Side-chain replacements in a minibinder against a DUF402 protein

The starting design was a helical minibinder of 67 residues, set against a DUF402 domain-containing protein from Bacillota. Its first helix lay across the target's strands and adjoining loops, while the other three helices added scattered contacts.

Target sequence, possibly one domain of the protein: MKEKIKVNRNCVNAKIQAHILSEPEMRKIGFTDHAKDNWYFCRMLRFPKKKLYRDFDVSFSVTIPKNRDDIRIDVLDEAFLQPYDYQRILSDHPDHETALIVQEQVEKWMTYLQEGGVLSGHIRGEYI

Starting binder: SMSEEEAKNLYWELINIFKDAKDLEELKKEVKKNPKLIKEIKEAKEILKGTRMGKIVELMLKFFLSN

Predicted complex (target, then binder):
């Protein structure tokens, strides 16, 4: 069974590790720490084509506590402010169009963060 | 000036900050000490005006500026 990305505040993924860089480097990558205990990376996911009566909005967030070895990754449905569990959807329906787009963008941001040196470990192909 | 995308990203950071807060009064004090953040929240409120996100940002701003 493949491990899933946790969507609660204190999740730890054994295959992903967070590395806090210098403050200027974290900010250059796009992290903010407006509440000083955590580094936040928050992005609204973008859908290349709109087919619905209104936009479907999902956010991707990475939270890194400054004072402990932890990471939280959240994928949230804006309309309900609750987890959008794209991995479960794809487990049941591998061709689900919206969940595939969410997966692609989450993997894009996870790759960006890995290339920036903030994340390490297995960030593709082993989630689910 | 802040873009709509940047305003939405700030909105989600604020949502997560409230989720993580253990003491909302301490959060308020911390945010009050950060006039740059207050300015950004005000800007995001105007950019998102007329939307559900904008109404929520306005409520957060009122909380941060209260007593």
């Amino acid at each position: 069974m493949k491990e899933k990305i946790k969507v609660n505040r204190n999740c730890v993924n054994a295959k992903i590790q967070a590395h806090i860089l210098s403050e200027p480097e974290m900010r250059k990558i796009g992290f903010t720490d407006h509440a000083k205990d955590n580094w936040y990376f928050c992005r609204m996911l973008r859908f290349p084509k709109k087919k619905l009566y209104r936009d479907f909005d999902v956010s991707f967030s990475v939270t890194i506590p400054k004072n402990r070895d932890d990471i939280r990754i959240d994928v949230l449905d804006e309309a309900f402010l609750q987890p959008y569990d794209y991995q479960r959807i794809l487990s049941d329906h591998p061709d689900h169009e919206t969940a595939l787009i969410v997966q692609e963008q989450v993997e894009k941001w996870m790759t960006y963060l890995q290339e920036g040196g903030v994340l390490s470990g297995h960030i593709r192909g082993e989630y689910i | 000036s802040m873009s709509e995308e940047e305003a939405k990203n700030l909105y989600w950071e604020l949502i997560n900050i409230f989720k993580d807060a253990k003491d909302l009064e301490e959060l308020k004090k911390e945010v009050k000490k950060n006039p740059k953040l207050i300015k950004e929240i005000k800007e995001a409120k105007e950019i998102l005006k007329g939307t559900r996100m904008g109404k929520i940002v306005e409520l957060m701003l009122k909380f941060f500026l209260s007593n």

All structures and outcomes described here were computed, and none has been tested by experiment.

On the binder's first helix, Trp12 rested among target residues including Met44 and Leu76, Glu13 hydrogen-bonded to the target's Thr32 and His34, and Asn16, Ile17 and Asp20 gathered around the target's Tyr40. Each step made one or two replacements in the binder, always starting from the best design so far and being judged against it.

The first step, Ile17→Arg + Arg52→Met, was predicted to impair binding. Ile17 had lain against the target's His34, Ala35 and Tyr40, whereas arginine touched only Ala35. In the fourth helix, Met52 met the target's Ala79 but could not keep the salt bridge to its Glu78. The whole binder also shifted, and neither replacement could be blamed alone.

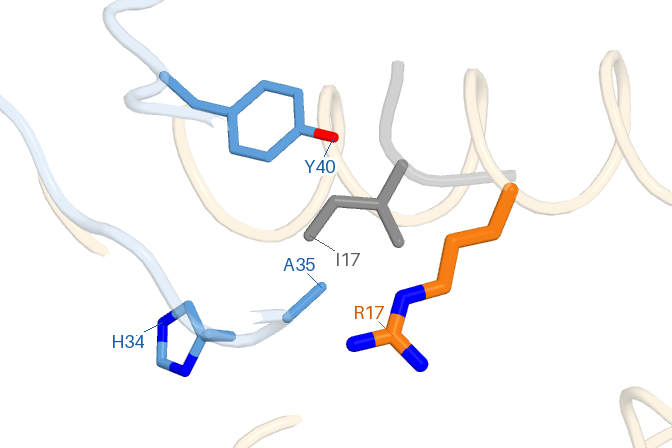
Ile17→Arg is shown with the old side chain in gray, the new one in orange, and the target's His34, Ala35 and Tyr40 in blue. In every panel, a dashed line is a polar contact in that particular model; the text counts only contacts that most of the models share.

With Met53→Glu, in the fourth helix, the design was expected to be a weaker binder. A nonpolar contact with the target's Met44 gave way to a carboxylate near its Asp57 and Glu78. Lost packing and repulsion between like charges probably both contributed.

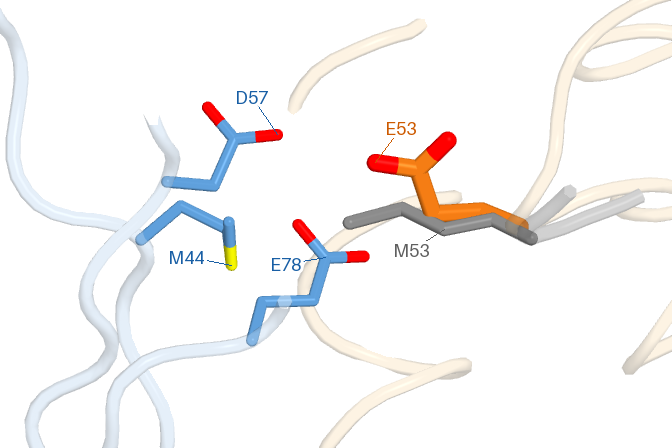
Met53→Glu is shown beside the target's Met44, Asp57 and Glu78.

Glu5→Tyr left predicted binding about the same. Near the start of the first helix, a salt bridge to the target's Arg46 was exchanged for packing against Arg46 and Met44 and a hydrogen bond to the Met44 backbone. The trade appeared to be even, and glutamate stayed.

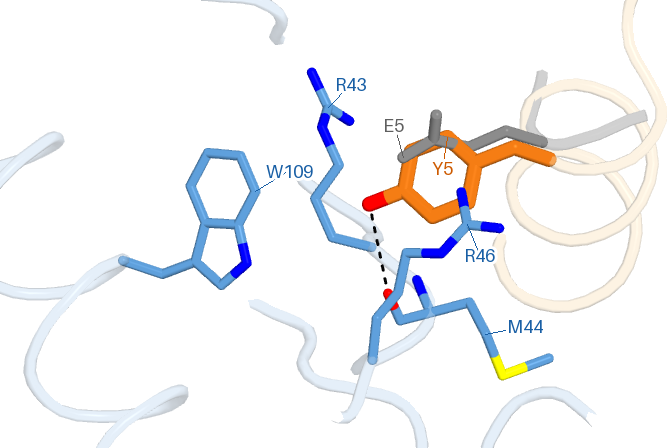
Glu5→Tyr is shown with the target's Arg43, Met44 and Arg46.

The predicted effect of Glu5→Gln + Glu13→Ser was strongly negative. The binder could no longer be placed reliably, so there were no new contacts to read. Since position 5 had already given up its salt bridge at no evident cost, suspicion fell on serine being too short to reach the target's Thr32 and His34, though this pair could not establish that.

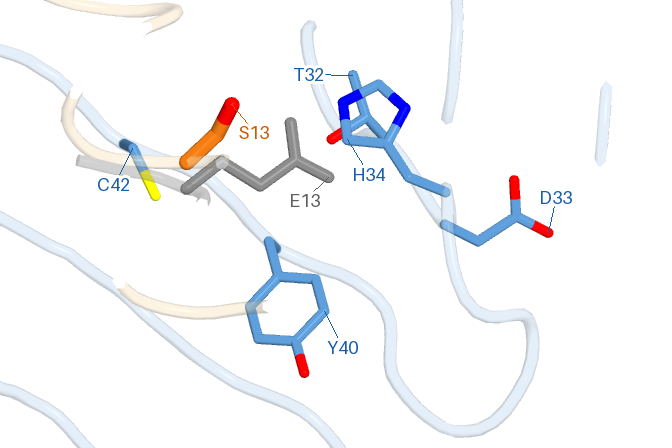
Glu13→Ser is shown with the target's Thr32, His34 and Tyr40.

Asn9→Met made little difference to modelled binding. Methionine still touched the target's Arg43 but lacked asparagine's contact with Cys42 and hydrogen bond to the Met44 backbone. New contacts between the binder's Arg52 and the target's Ala79 may have compensated. The replacement was not kept.

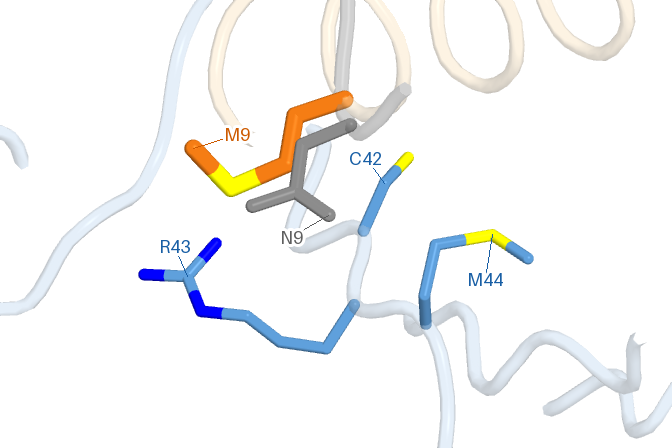
Asn9→Met is shown against the target's Cys42, Arg43 and Met44.

Leu10→Lys made the design far less likely to bind, by the model. Leucine had only grazed the target's His34, yet with lysine no dependable bound arrangement emerged. So slight a contact did not explain so large a loss.

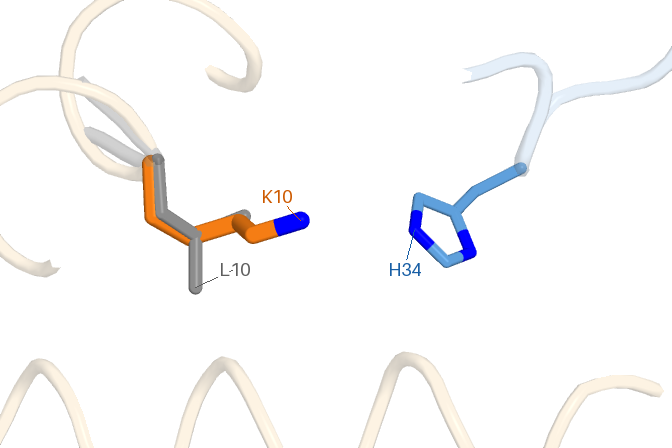
Leu10→Lys is shown near the target's His34.

Leu10→Asn, at the same position, was predicted to impair binding. Asparagine made no lasting contact with the target, and the binder's Glu13 stopped packing against the target's His34. Both polar replacements suggested that leucine had a supporting role, perhaps steadying the first helix or the surroundings of Glu13. A residue can matter even when it hardly meets the target.

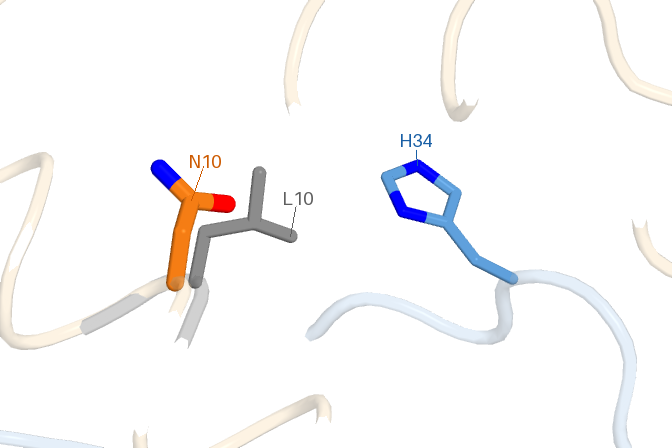
Leu10→Asn is shown near the target's His34.

For Glu30→Asp, in the second helix, the predicted effect was about neutral. The shorter acid lost touch with the target's Ala35 and Lys36, while the binder's Arg52 gained a hydrogen bond to the backbone of the target's Ala79. The lost contacts seemed dispensable, but with no gain, Glu30 remained.

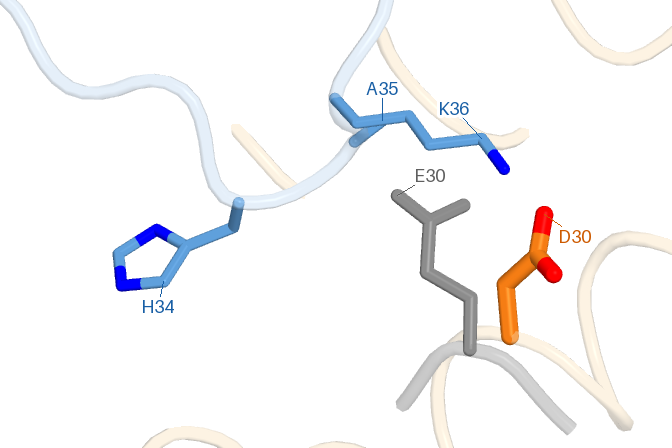
Glu30→Asp is shown with the target's His34, Ala35 and Lys36.

After Glu40→Thr, the design was about as likely to bind as before, by the model. This third-helix position lost its hydrogen bond to the target's His34 and gained nothing in return, which implied that the bond contributed little. The starting design was still the best design so far.

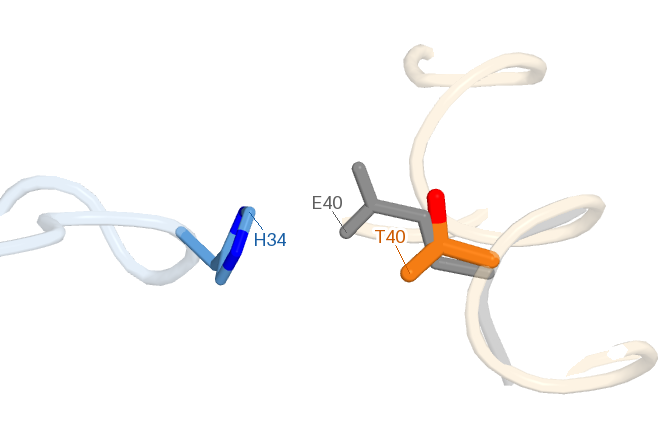
Glu40→Thr is shown beside the target's His34.

Glu13→Asp was expected to give a much weaker binder, and no trustworthy placement on the target was found. Aspartate keeps the charge but is one methylene shorter. Glutamate's reach therefore seemed essential for hydrogen bonding to the target's Thr32 and His34 while lying against its Tyr40, an inference that also fitted the earlier serine result.

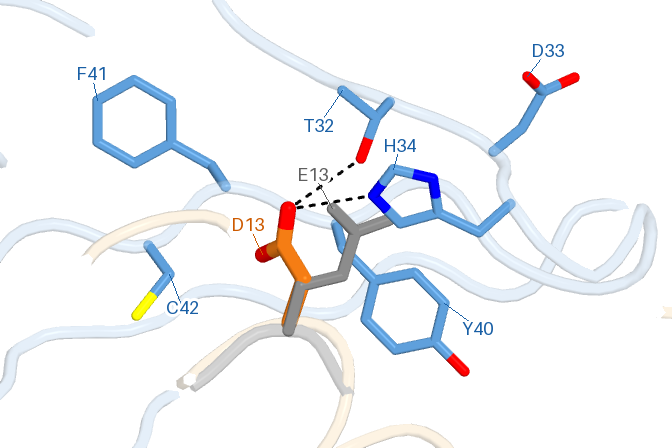
Glu13→Asp is shown among the target's Thr32, His34, Tyr40 and Cys42.

Asn16→Phe was predicted to improve binding. Asparagine had touched the target's Tyr40 and hydrogen-bonded to its Ser61. Phenylalanine gave up that bond but spread across Tyr40, Ser61, Asp74 and Leu76 on the target's strands. Covering this partly nonpolar surface with a ring was apparently worth more than the polar bond, and Phe16 was carried forward.

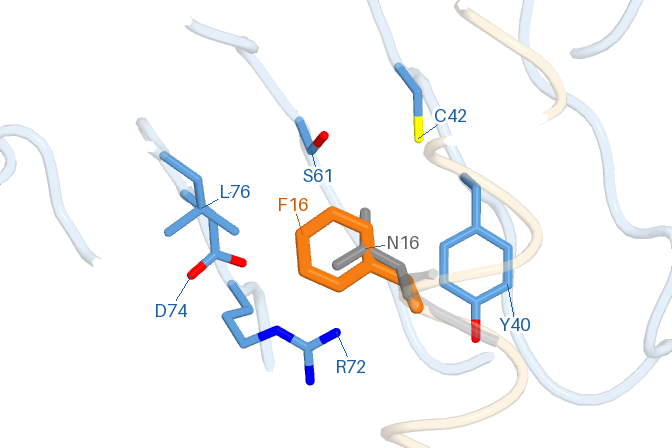
Asn16→Phe is shown over the target's Tyr40, Ser61, Asp74 and Leu76.

Asn9→Glu + Lys19→Asp had a strongly positive predicted effect. Lys19, paired with the target's Asp74 at the start, had no stable partner in the Phe16 design. Aspartate formed a salt bridge with the target's Arg9, touched its Val7 and made a backbone hydrogen bond with its Lys4. Glu9 lost asparagine's contacts with the target's Cys42 and Met44 but stayed against Arg43, a suitable neighbor for an acid.

Elsewhere, the binder's Ile15, Phe16 and Tyr11 gained contacts with the target's Ile5, Arg9 and Glu78, respectively, while Met53 left the target's Met44. Engaging the target's N-terminal stretch plausibly drove the gain, although neither replacement was tested alone. Both were kept.

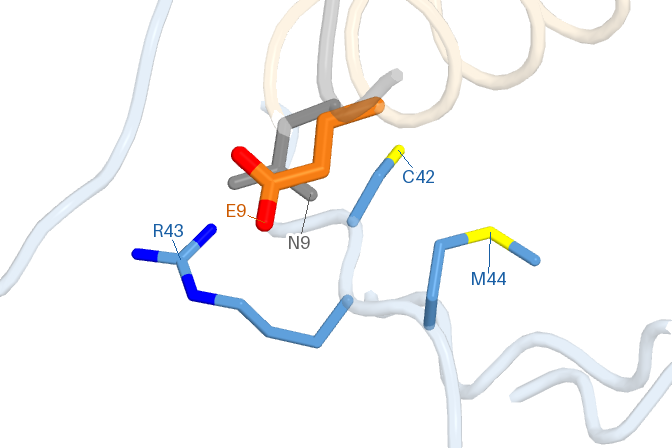
Asn9→Glu is shown with the target's Cys42, Arg43 and Met44.

Trp12→Leu made the design more likely to bind, by the model. Leucine kept contact with the target's Cys42, Met44, Ser59 and Glu78, let go of Leu76 and Leu81, and added Arg43. The binder's Glu13 now packed against the target's Thr32, and Met53 returned to the target's Met44, although the binder's Lys8 and Tyr11 lost their links to the target's Asp57 and Glu78. The smaller side chain may have let the helix settle more comfortably. Leu12 joined the best design so far.

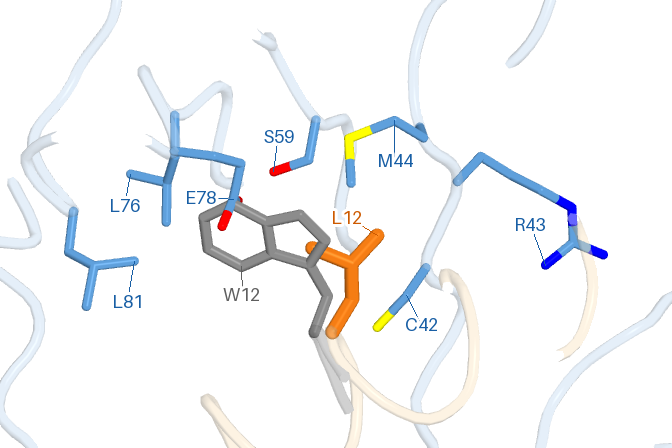
Trp12→Leu is shown among the target's Cys42, Arg43, Met44, Ser59, Leu76, Glu78 and Leu81.

Gly54→Ala + Leu59→Arg, both in the fourth helix, brought no clear change in predicted binding. Position 54 had no persistent target contact in either form. Arg59 exchanged leucine's packing against the target's Met1 for a salt bridge to its Glu3, and the binder's Met53 again parted from the target's Met44. Gains and losses seemed to cancel, and the pair was set aside.

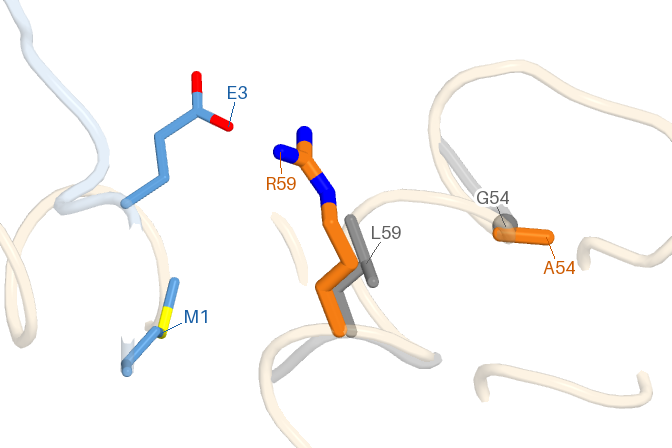
Leu59→Arg and Gly54→Ala are shown with the target's Met1 and Glu3.

A weaker binder was expected from Glu9→Val + Phe63→Ala. Glu9 had by now formed a salt bridge with the target's Arg43, whereas valine only brushed Arg43 and Cys42. Alanine lost the contact that Phe63 had made with the target's Met1. Either loss could have been responsible, and a regained hydrogen bond from the binder's Tyr11 to the target's Glu78 did not offset them.

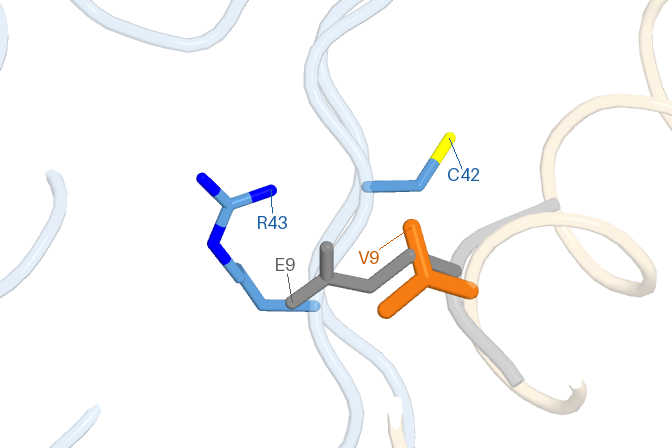
Glu9→Val is shown beside the target's Cys42 and Arg43.

Ile17→Tyr was predicted to impair binding severely. Tyrosine retained the packing against the target's His34, Ala35 and Tyr40 and even added hydrogen bonds to His34. However, the binder's Glu13 lost its packing against the target's Thr32 and its bond to the His34 backbone, and the binder's Glu40 lost its bond to that histidine. The larger ring probably disturbed the fit around Glu13, showing how a side chain can gain contacts at its neighbors' expense.

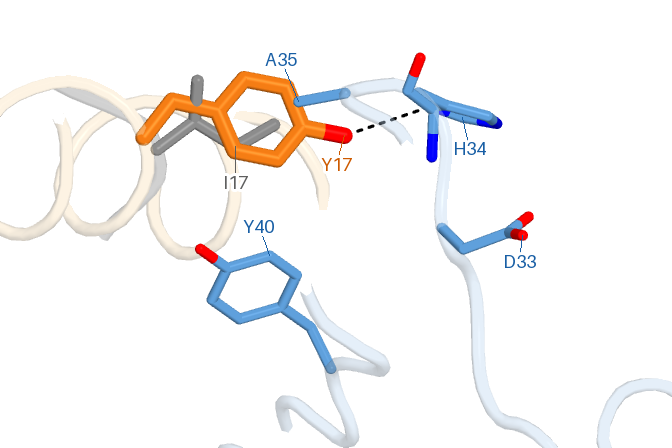
Ile17→Tyr is shown with the target's Asp33, His34, Ala35 and Tyr40.

For Phe16→Lys + Asp20→Ser, the predicted effect was negative. Lysine kept contact with the target's Tyr40 and bonded to its Ser61 and Asp74, but lacked the ring's broad coverage and brought a positive charge close to its Arg72. Serine gave up Asp20's salt bridge to the target's Arg9 and hydrogen bonds to its Asn38 and Tyr40. The binder's Asp19 also lost its packing against the target's Val7 and its bridge to Arg9. The cost could not be divided between the two replacements.

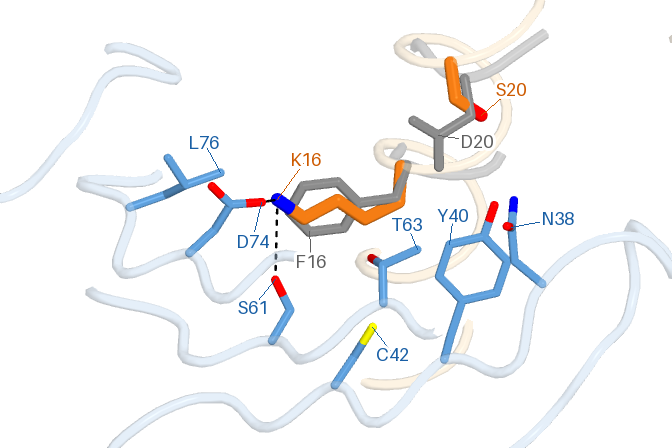
Phe16→Lys and Asp20→Ser are shown with the target's Asn38, Tyr40, Ser61, Asp74 and Leu76.

With Ile17→Phe + Asp19→Tyr, the design was much less likely to bind, by the model. Phe17 kept isoleucine's partners, but the binder's Glu13 lost its packing against the target's Thr32, as it had with Tyr17. Tyr19 lay against the target's Arg72 instead of Val7 and Arg9, and the binder's Phe16 and Asp20 lost their hold on Arg9 too. Crowding at position 17 and removal of the acid at position 19 were both plausible causes.

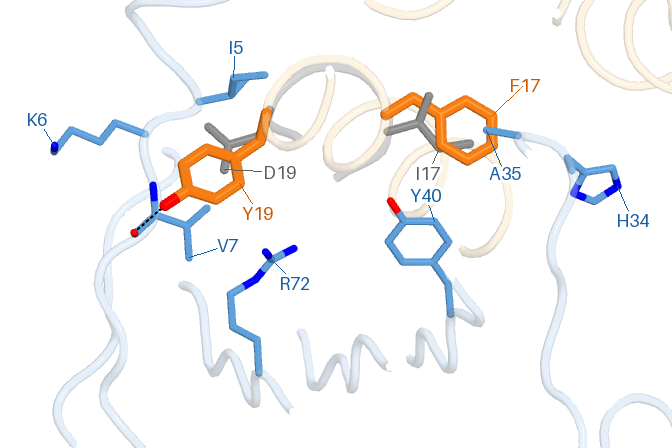
Ile17→Phe and Asp19→Tyr are shown with the target's Val7, His34, Ala35, Tyr40 and Arg72.

The best design overall carried Asn9→Glu + Trp12→Leu + Asn16→Phe + Lys19→Asp. It was expected to be a much stronger binder than the starting design, and its interface was predicted with confidence.

Final binder: SMSEEEAKELYLELIFIFDDAKDLEELKKEVKKNPKLIKEIKEAKEILKGTRMGKIVELMLKFFLSN

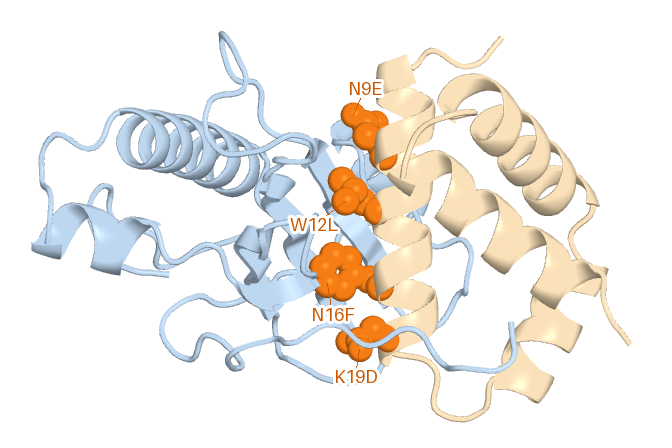
The final complex is shown with the target in pale blue, the binder in pale orange, and the side chains that differ from the start as orange spheres.

Against this target, the predictions favored an interface carried by the binder's first helix, with a nonpolar center of carefully sized side chains. That meant leucine over tryptophan at position 12 beside the target's Met44, phenylalanine at 16 across its Tyr40 and Leu76, and isoleucine at 17 against its His34 loop, with Leu10 apparently in support. Around this center they favored acids: a full-length glutamate at 13 for the target's Thr32 and His34 and, on the evidence of paired replacements, aspartates at 19 and 20 for its Arg9 and glutamate at 9 for its Arg43. Binder positions 5, 30, 40, 54 and 59 tolerated the alternatives tried without benefit, apart from Gln5, which was never tested alone. The predictions argued against shortening Glu13, placing a polar residue at 10 or an aromatic ring at 17, and putting an acid at 53, close to the target's Asp57 and Glu78.